User: The target is an AsnC family transcriptional regulator.

Target sequence: MAVLDSIDRKIMRLLQEDAKLNVKEIAIRLNLTKTPIYERIKRLEREGIIDKYVAIVNRKKLAPSILVFISGKLEVSKFEQTEEFYAGIMDLPEVLDCYLMSGEYDFLLKVMVKDLDDYHEFYSKKLSQVPRVSYVSSSFVLNEAKRSTVLPG

Starting minibinder: DEEKRRKLEEAERFVEELARFYEERAHEFEGNVPNVAVSEGFAGLSPEELEAFRRRADARLREAKRRGQQ

Predicted structure:
């Protein structure tokens, strides 16, 4: 378990908001010299606290797409059978997120497709092949009010 | 106000499109009833207006299920 201090947390916050900030800009904002900022960033990367850097794409500026949340139940009697479900999900590019849920449903998928025909093909040819799925309920998203990758705190 | 009306109309059109799409393919979605998800504050709707929209959308999608099973 890594020990993080106040400066580490501020660096991580700044990079989560804009990863293209260079060491000089971060040093200026934190009123520090560049060397300690550079060393801290390298340590955070080495320790895996900063996992990776990715671009966040604004899908509203691309061709239309549909976001669907699929809730469902699994037909399993042992934990190993849940791993079969995960294995079936892992290679589906349409699935952006997969969560094991407590409560009425066992799983939740975040799925993105181009249109309803594409959703139908995904459902009938890909999701149908995922083992252990016994019931699904799809909620089609009409509005995405907020999307953040910045951790609270 | 005009933007609120426009966004609501777009949402209603999508619900109708989804309903017709599901109605034509109901047997392939056996046991699955689609719904739509909207956040609070969607299009500037009051909680009452949002609930009314949700009720209309649900009713339309349930009707599509009934028609698709006939």
């Amino acid at each position: 378990m890594a020990v993080l201090d106040s400066i580490d947390r501020k660096i991580m916050r700044l990079l989560q908001e804009d990863a293209k900030l260079n060491v000089k800009e971060i040093a200026i904002r934190l009123n520090l010299t560049k060397t300690p900022i550079y060393e801290r960033i390298k340590r955070l990367e080495r320790e895996g606290i900063i996992d990776k850097y990715v671009a966040i794409v604004n899908r509203k500026k691309l061709a239309p797409s549909i976001l669907v949340f699929i809730s469902g139940k699994l037909e399993v009697s042992k934990f190993e059978q849940t791993e079969e479900f995960y294995a079936g999900i892992m290679d589906l590019p349409e699935v952006l997120d997969c969560y094991l849920m407590s409560g009425e449903y066992d799983f939740l998928l975040k799925v993105m497709v181009k249109d309803l025909d594409d959703y139908h093909e995904f459902y009938s040819k890909k999701l149908s092949q995922v083992p252990r799925v016994s019931y699904v309920s799809s909620s089609f998203v009409l509005n995405e009010a907020k999307r953040s990758t910045v951790l609270p705190g | 106000d005009e933007e609120k009306r426009r966004k609501l109309e777009e949402a209603e059109r999508f619900v109708e499109e989804l309903a017709r799409f599901y109605e034509e393919r109901a047997h392939e979605f056996e046991g699955n009833v689609p719904n739509v998800a909207v956040s609070e504050g969607f299009a500037g709707l009051s909680p009452e207006e949002l609930e009314a929209f949700r009720r209309r959308a649900d009713a339309r999608l349930r009707e599509a299920k009934r028609r698709g099973q006939q």

All structures and binding changes here are computer predictions, not lab measurements.

Does the binder mutation F53->I do anything to predicted binding?

Reply: Yes, it weakens it in the prediction. F53, in the binder's second helix, rests against L142 in a target loop. With isoleucine there, the binder cannot be placed on the target with confidence, so the new contacts are unknown. The smaller, branched side chain may cover that leucine less well than the ring does. The starting design remains the baseline.

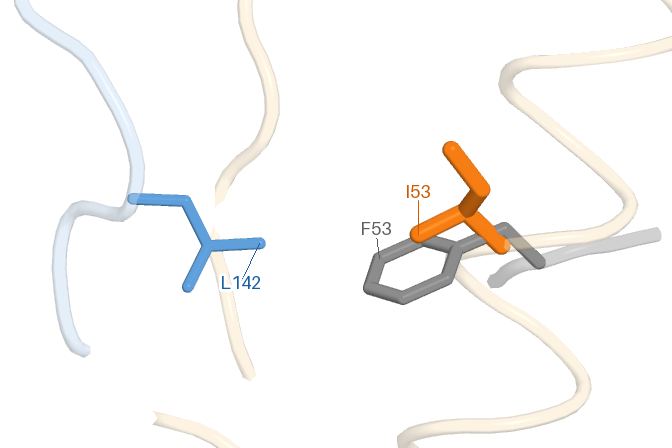
F53->I near target L142, with the old side chain in gray, the new one in orange and the target in blue. Dashes in these pictures mark polar contacts in a single prediction; the discussion ignores those that don't recur across predictions.

User: Should R25->I be considered a gain-of-binding mutation?

Reply: No, predicted binding is about the same. R25, in the binder's first helix, forms a salt bridge with target D117 and lies against target H120. Isoleucine keeps the histidine contact but has no charge to pair with the aspartate, which suggests that the salt bridge adds little. The baseline keeps R25.

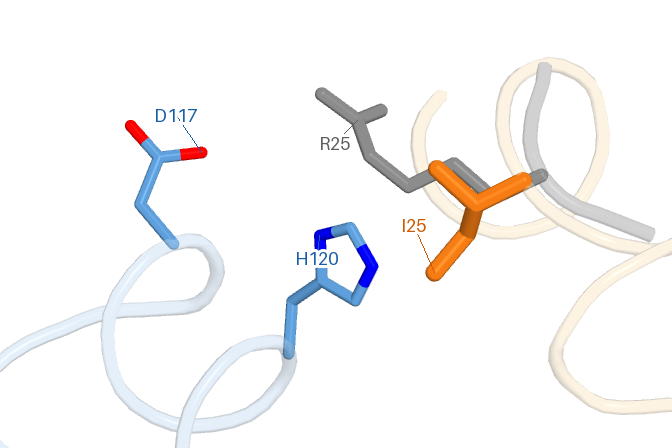
R25->I with target D117 and H120.

User: Is L18->F together with V38->S a gain, a loss or neutral?

Reply: A predicted loss. In the baseline, binder L18 in the first helix touches target L116 and F140, and binder V38 in a loop touches target L142. The new design has no reliable bound arrangement. Phenylalanine could crowd its site, or serine could remove useful nonpolar contact, but their effects cannot be separated. Neither is kept.

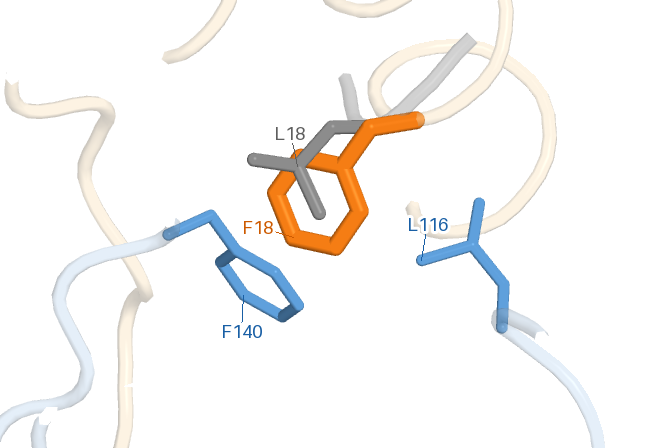
L18->F with target L116 and F140.

User: Relative to the baseline, would V33->H be expected to raise or lower binding?

Reply: Raise it, and by a large predicted margin. V33, in the binder's strand, only grazes target S137 and S138, whereas H33 forms backbone-to-backbone hydrogen bonds with target V136 and S138. Since these are main-chain bonds, histidine probably helps indirectly, by letting the binder and target strands pair more closely. This design becomes the baseline.

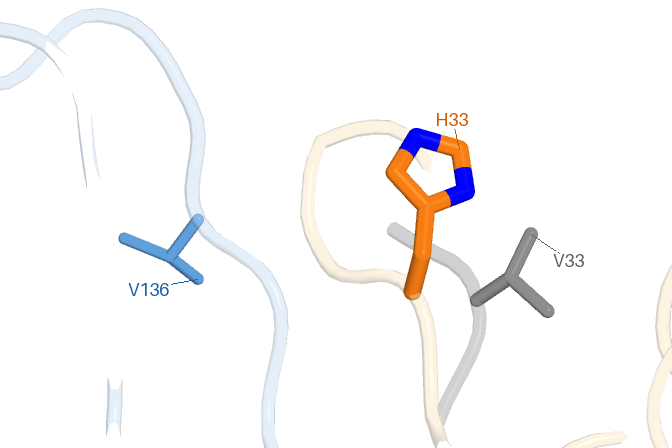
V33->H with target V136.

User: Is H33->Y predicted to strengthen or weaken binding?

Reply: It is predicted to weaken it greatly. The backbone bonds to target V136 and S138 disappear, and tyrosine only brushes the target from Y135 to S138. Binder P34 gains contact with target F140, but that does not compensate. The larger ring may disturb the pairing of the strands, and H33 stays.

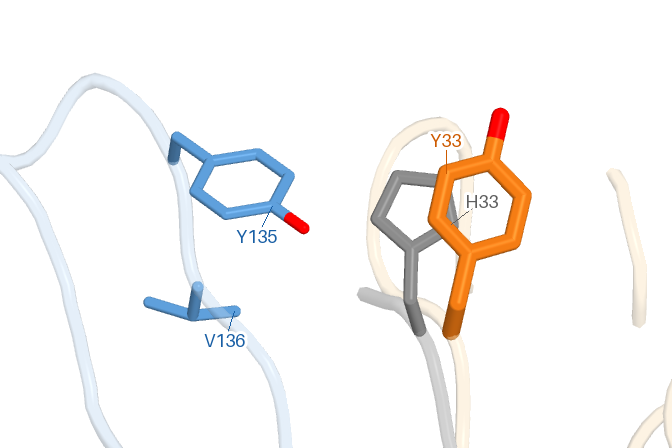
H33->Y with target Y135 and V136.

User: After N35->Y and V36->L together, does binding go down?

Reply: Yes, predicted binding drops sharply. Both lie in the binder's strand. Y35 keeps the backbone bonds to target S138 and F140 and the contact with S139, but merely touches target S137, where asparagine makes a hydrogen bond. L36 meets target L142 as valine does, and binder A11 and F42 now meet it too. The lost bond or the added bulk may be responsible, though neither mutation is isolated. Both are dropped.

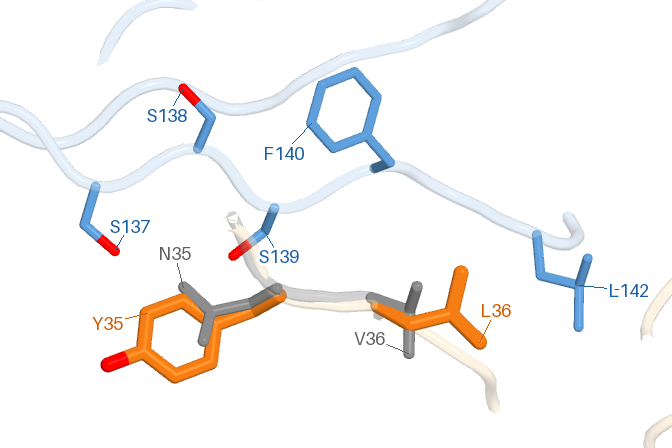
N35->Y and V36->L with target S137, S138, S139, F140 and L142.

User: Does A11->S with F14->G change binding at all?

Reply: Yes, it is predicted to be much weaker, and no dependable pose emerges. In the baseline's first helix, A11 hardly reaches target L142, while F14 sits against target F140 and L142. Glycine removes that ring and tends to destabilize helices, making it the likelier cause, although serine may contribute. The baseline is unchanged.

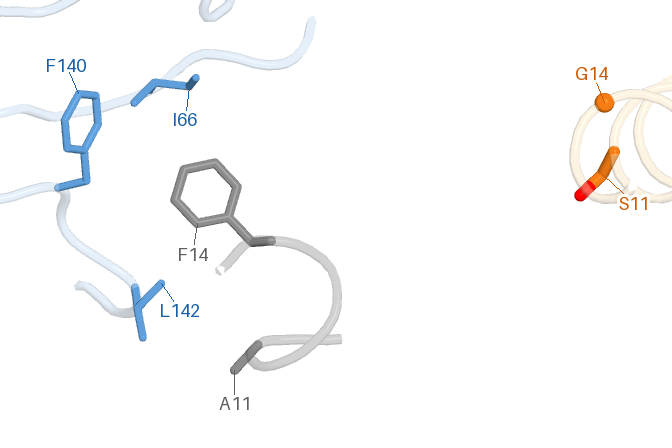
F14->G and A11->S, laid onto the earlier design's pose, with target I66, F140 and L142.

User: Should R25->Y with N32->M count as a gain of binding?

Reply: No, it is a large predicted loss. Binder R25 pairs with target D117 and touches H120. N32, in the binder's strand, hydrogen-bonds to target Y119 and S138 while nestling against Y123 and V136. The replacements remove a charge and a polar amide, but the bound structure is too uncertain to show what fails. Neither is carried forward.

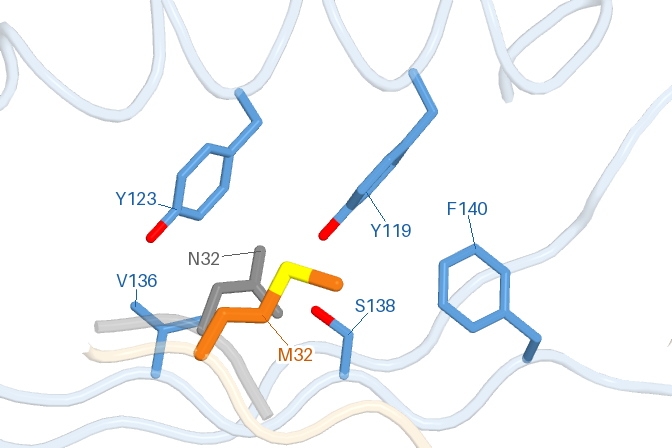
N32->M with target Y119, Y123, V136, S138 and F140.

User: How would you label H33->E with D58->S: gain, loss or neutral?

Reply: A predicted gain. Binder E33 keeps the backbone pairing with target V136 and S138, and adds contact with target Y135 and a backbone hydrogen bond to S137. Binder Y22 also gains a hydrogen bond to target Y119. Position 58, in the binder's second helix, has no lasting target contact before or after. The contacts point toward E33, but an indirect effect of S58 remains possible. Both enter the baseline.

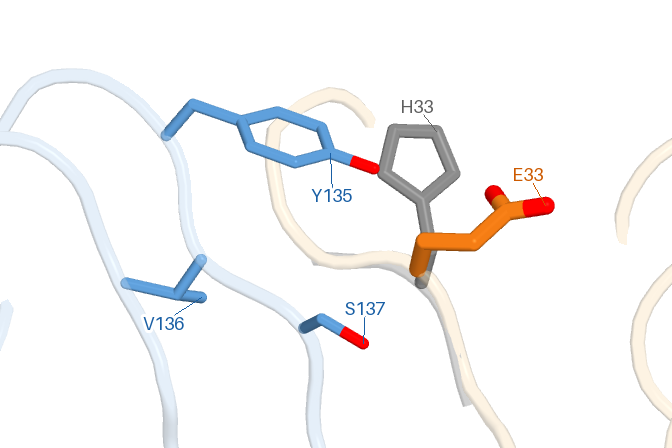
H33->E with target Y135, V136 and S137.

User: Against this baseline, would N32->Y raise or lower binding?

Reply: It is expected to lower it severely. Binder N32 bonds to target Y119 and S138 right beside Y123 and V136, and with tyrosine the binder finds no convincing placement. A large ring probably cannot fit there while reproducing the small amide's hydrogen bonds. N32 stays.

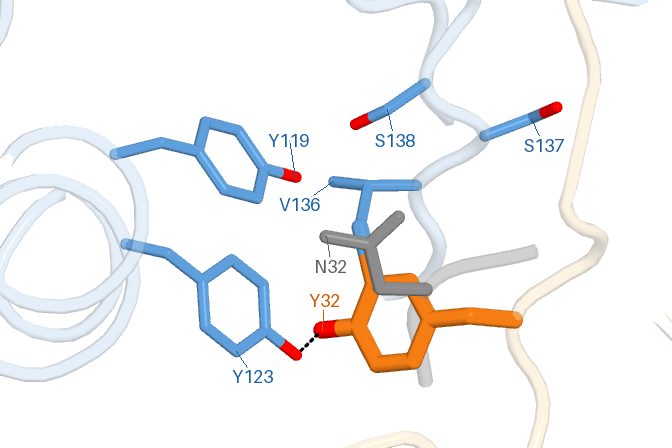
N32->Y with target Y119, Y123, V136, S137 and S138.

User: Is A37->I predicted to strengthen or weaken binding?

Reply: Neither; predicted binding stays about the same. This binder strand position keeps its backbone bonds to target F140 and L142 and its contact with V141, and isoleucine also reaches target F69 and S139. Binder S39 gains a hydrogen bond to target N143. However, binder F21 and Y22 lose their contacts with target Y119, and binder E33 loses its bond to target S137. These changes may cancel out, and the baseline keeps A37.

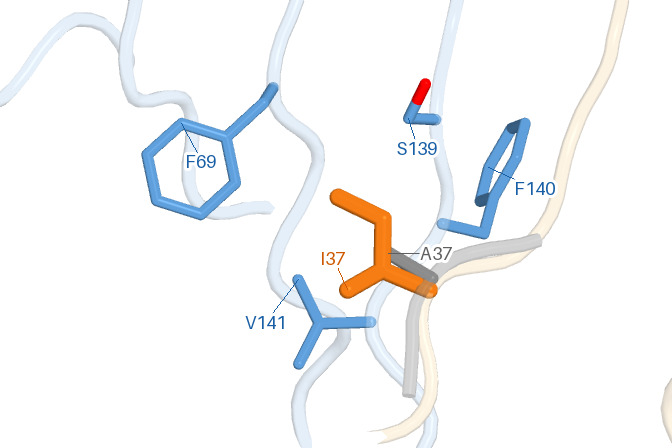
A37->I with target F69, S139, F140 and V141.

User: After G31->W, does binding go down?

Reply: Yes, computed binding falls a long way. In this binder loop, tryptophan retains glycine's backbone bond to target V136 and adds contact with target Y135. Binder E28 and S39 gain contacts with target H120 and N143, respectively, while binder Y22 loses its bond to target Y119. The contacts alone do not explain so large a drop; the bulky ring may strain the loop. The mutation is not kept.

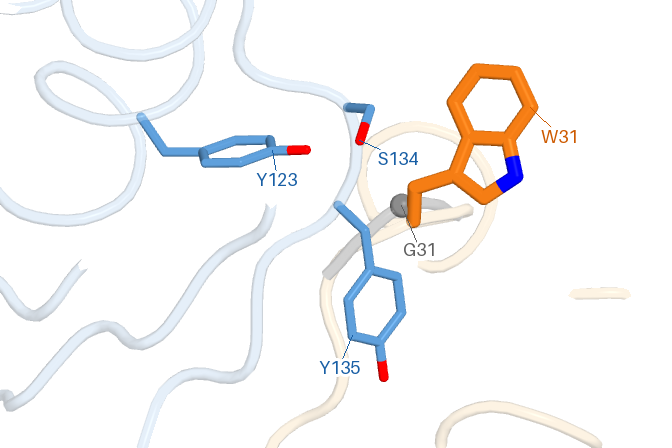
G31->W with target Y123, S134 and Y135.

User: Does F42->L do anything to binding?

Reply: Not really, it is predicted to be neutral. Phenylalanine and leucine both lean on target N143 from this binder loop, so the contact does not seem to need an aromatic ring. The baseline retains F42.

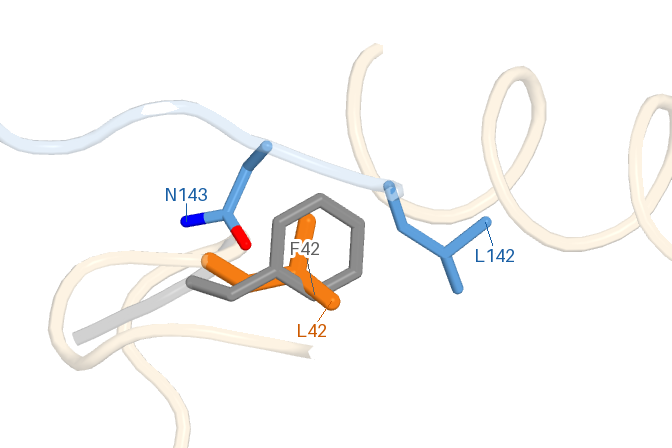
F42->L with target L142 and N143.

User: Should Y22->V be considered a gain-of-binding mutation?

Reply: No, it loses predicted binding. From the binder's first helix, Y22 hydrogen-bonds to target Y119 and touches F140, whereas valine makes no stable target contact. Other binder residues lose contacts too: F21 with target Y119, F29 with target H120 and N35 with target S137. New contacts with target D117, S137 and N143 do not make up for this. Valine presumably lacks the reach and the hydroxyl that suit this site, so Y22 stays.

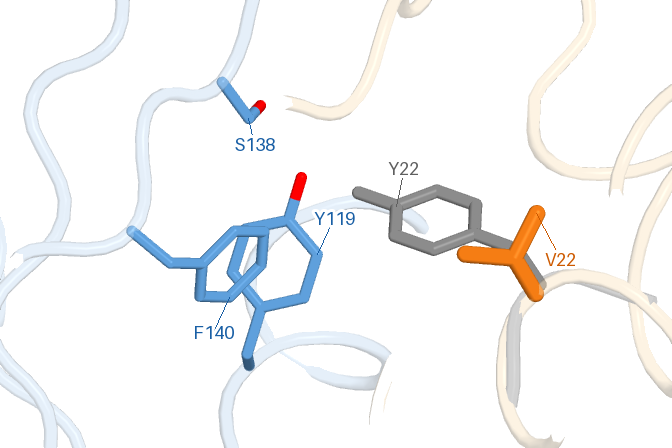
Y22->V with target Y119, S138 and F140.

User: Is N32->F a gain, a loss or neutral?

Reply: A heavy predicted loss, with no trustworthy pose. Phenylalanine's side chain cannot make the hydrogen bonds that binder N32 forms with target Y119 and S138. As with tyrosine, the result suggests that a bulky ring is a poor substitute for the amide. The baseline stands.

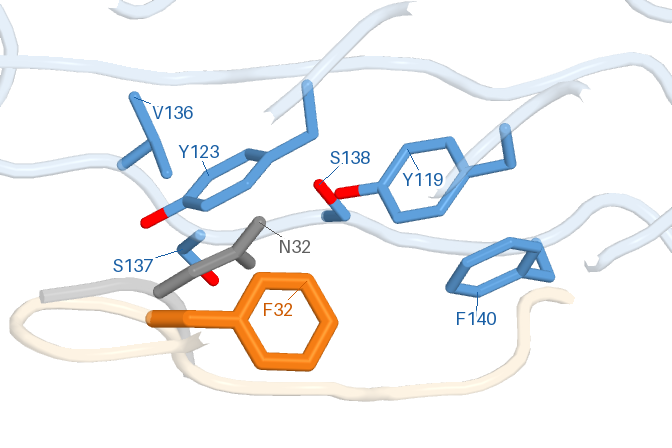
N32->F with target Y119, Y123, V136, S137, S138 and F140.

User: Would N32->M on its own be expected to raise or lower binding?

Reply: Lower it, by a wide predicted margin. Methionine touches target Y119, Y123, V136 and S138, the same neighbors as asparagine, but without the hydrogen bonds. Binder F21 and Y22 lose hold of target Y119, and Y22 also leaves target F140, despite new contacts elsewhere with target D117, Y123 and N143. Filling the space is apparently not enough, and the mutation is dropped. It could also account for the earlier loss alongside R25->Y.

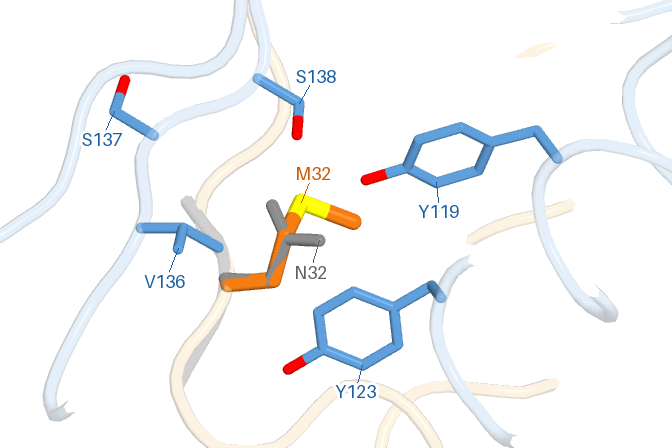
N32->M with target Y119, Y123, V136, S137 and S138.

User: Is E33->M predicted to strengthen or weaken binding?

Reply: It is predicted to weaken it greatly. Methionine preserves the backbone pairing with target V136 and S138 but loses the contact with Y135 and the bond to S137. Binder F21 and Y22 again lose target Y119, while binder S39 gains a bond to target N143. Pairing alone therefore seems insufficient. Given how valine and tyrosine compare with histidine, this position may prefer more polar side chains. E33 stays.

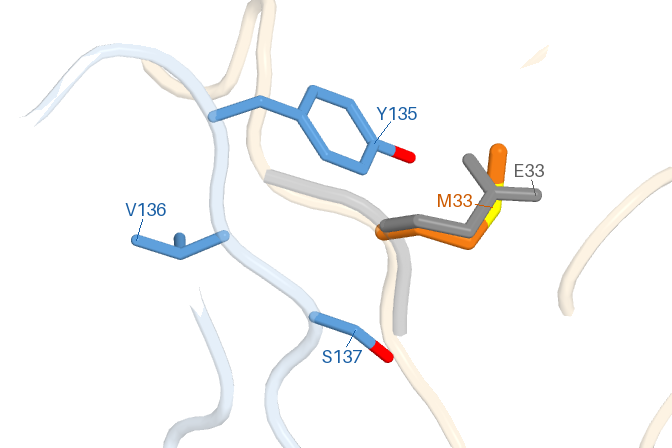
E33->M with target Y135, V136 and S137.

User: After G31->N, does binding go down?

Reply: No, predicted binding goes up. Asparagine keeps the backbone bond to target V136, and the only added contact is between binder S39 and target A145, so the contacts offer little explanation. Asparagine readily adopts turn shapes otherwise typical of glycine, and may steady this loop where tryptophan does not. This design becomes the baseline.

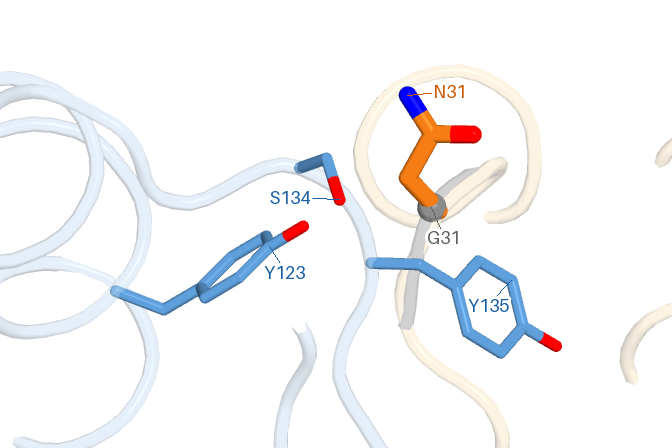
G31->N with target Y123, S134 and Y135.

User: Does F29->S have any effect on binding?

Reply: Yes, modelled binding is far weaker. F29, in the binder's first helix, lies against target Y119, H120 and Y123, while serine only skims Y123. Binder F21 and Y22 lose target Y119, and binder A37 loses target V141. New contacts with target D117, S137 and N143 do not rescue the design. The ring likely anchors the helix on this aromatic patch, and F29 is retained.

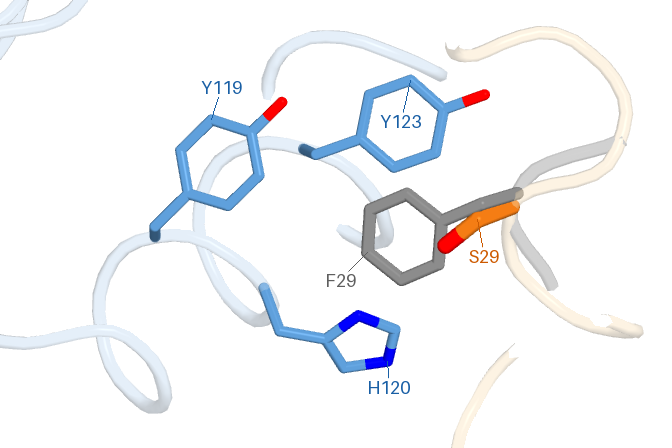
F29->S with target Y119, H120 and Y123.

User: Which design is best overall?

Reply: The one carrying G31->N, V33->E (by way of histidine) and D58->S. It is predicted to bind far better than the start, and its interface is modelled with confidence.

Final sequence: DEEKRRKLEEAERFVEELARFYEERAHEFENNEPNVAVSEGFAGLSPEELEAFRRRASARLREAKRRGQQ

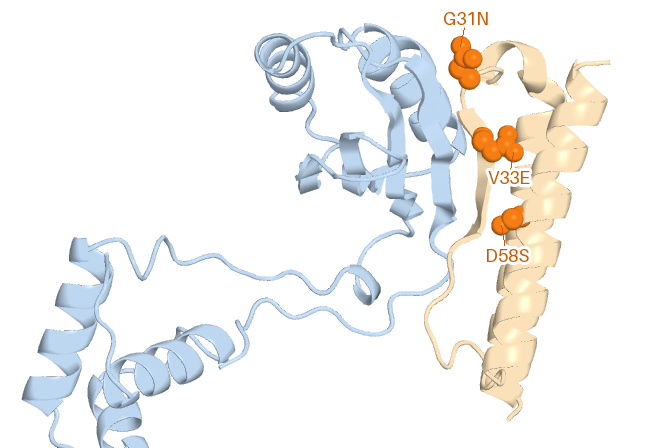
The final complex, with the target in pale blue, the binder in pale orange and the side chains that differ from the start as orange spheres.

User: What does this target want from a binder?

Reply: The predictions favor a binder strand that pairs backbone to backbone with the target from V136 to L142, with polar side chains at its start. Binder N32 is the clearest case: its amide bonds to target Y119 and S138, and neither aromatic rings nor methionine can replace it. Glutamate or histidine suits binder position 33, and asparagine suits 31. Binder N35 also looks worth keeping, though it is changed only alongside V36.

They also favor large rings around that strand: binder F29 on target Y119, H120 and Y123, binder Y22 on target Y119 and F140, and binder F53 on target L142. Binder F14, on target I66, F140 and L142, probably belongs with them. Binder positions 25 and 37 tolerate isoleucine, and 42 tolerates leucine, without predicted gain.

The predictions argue against shrinking those anchoring rings or putting bulky, hydrophobic side chains at binder positions 31 to 33. Extra contacts alone are no sign of improvement, particularly when the binder loses its hold on target Y119.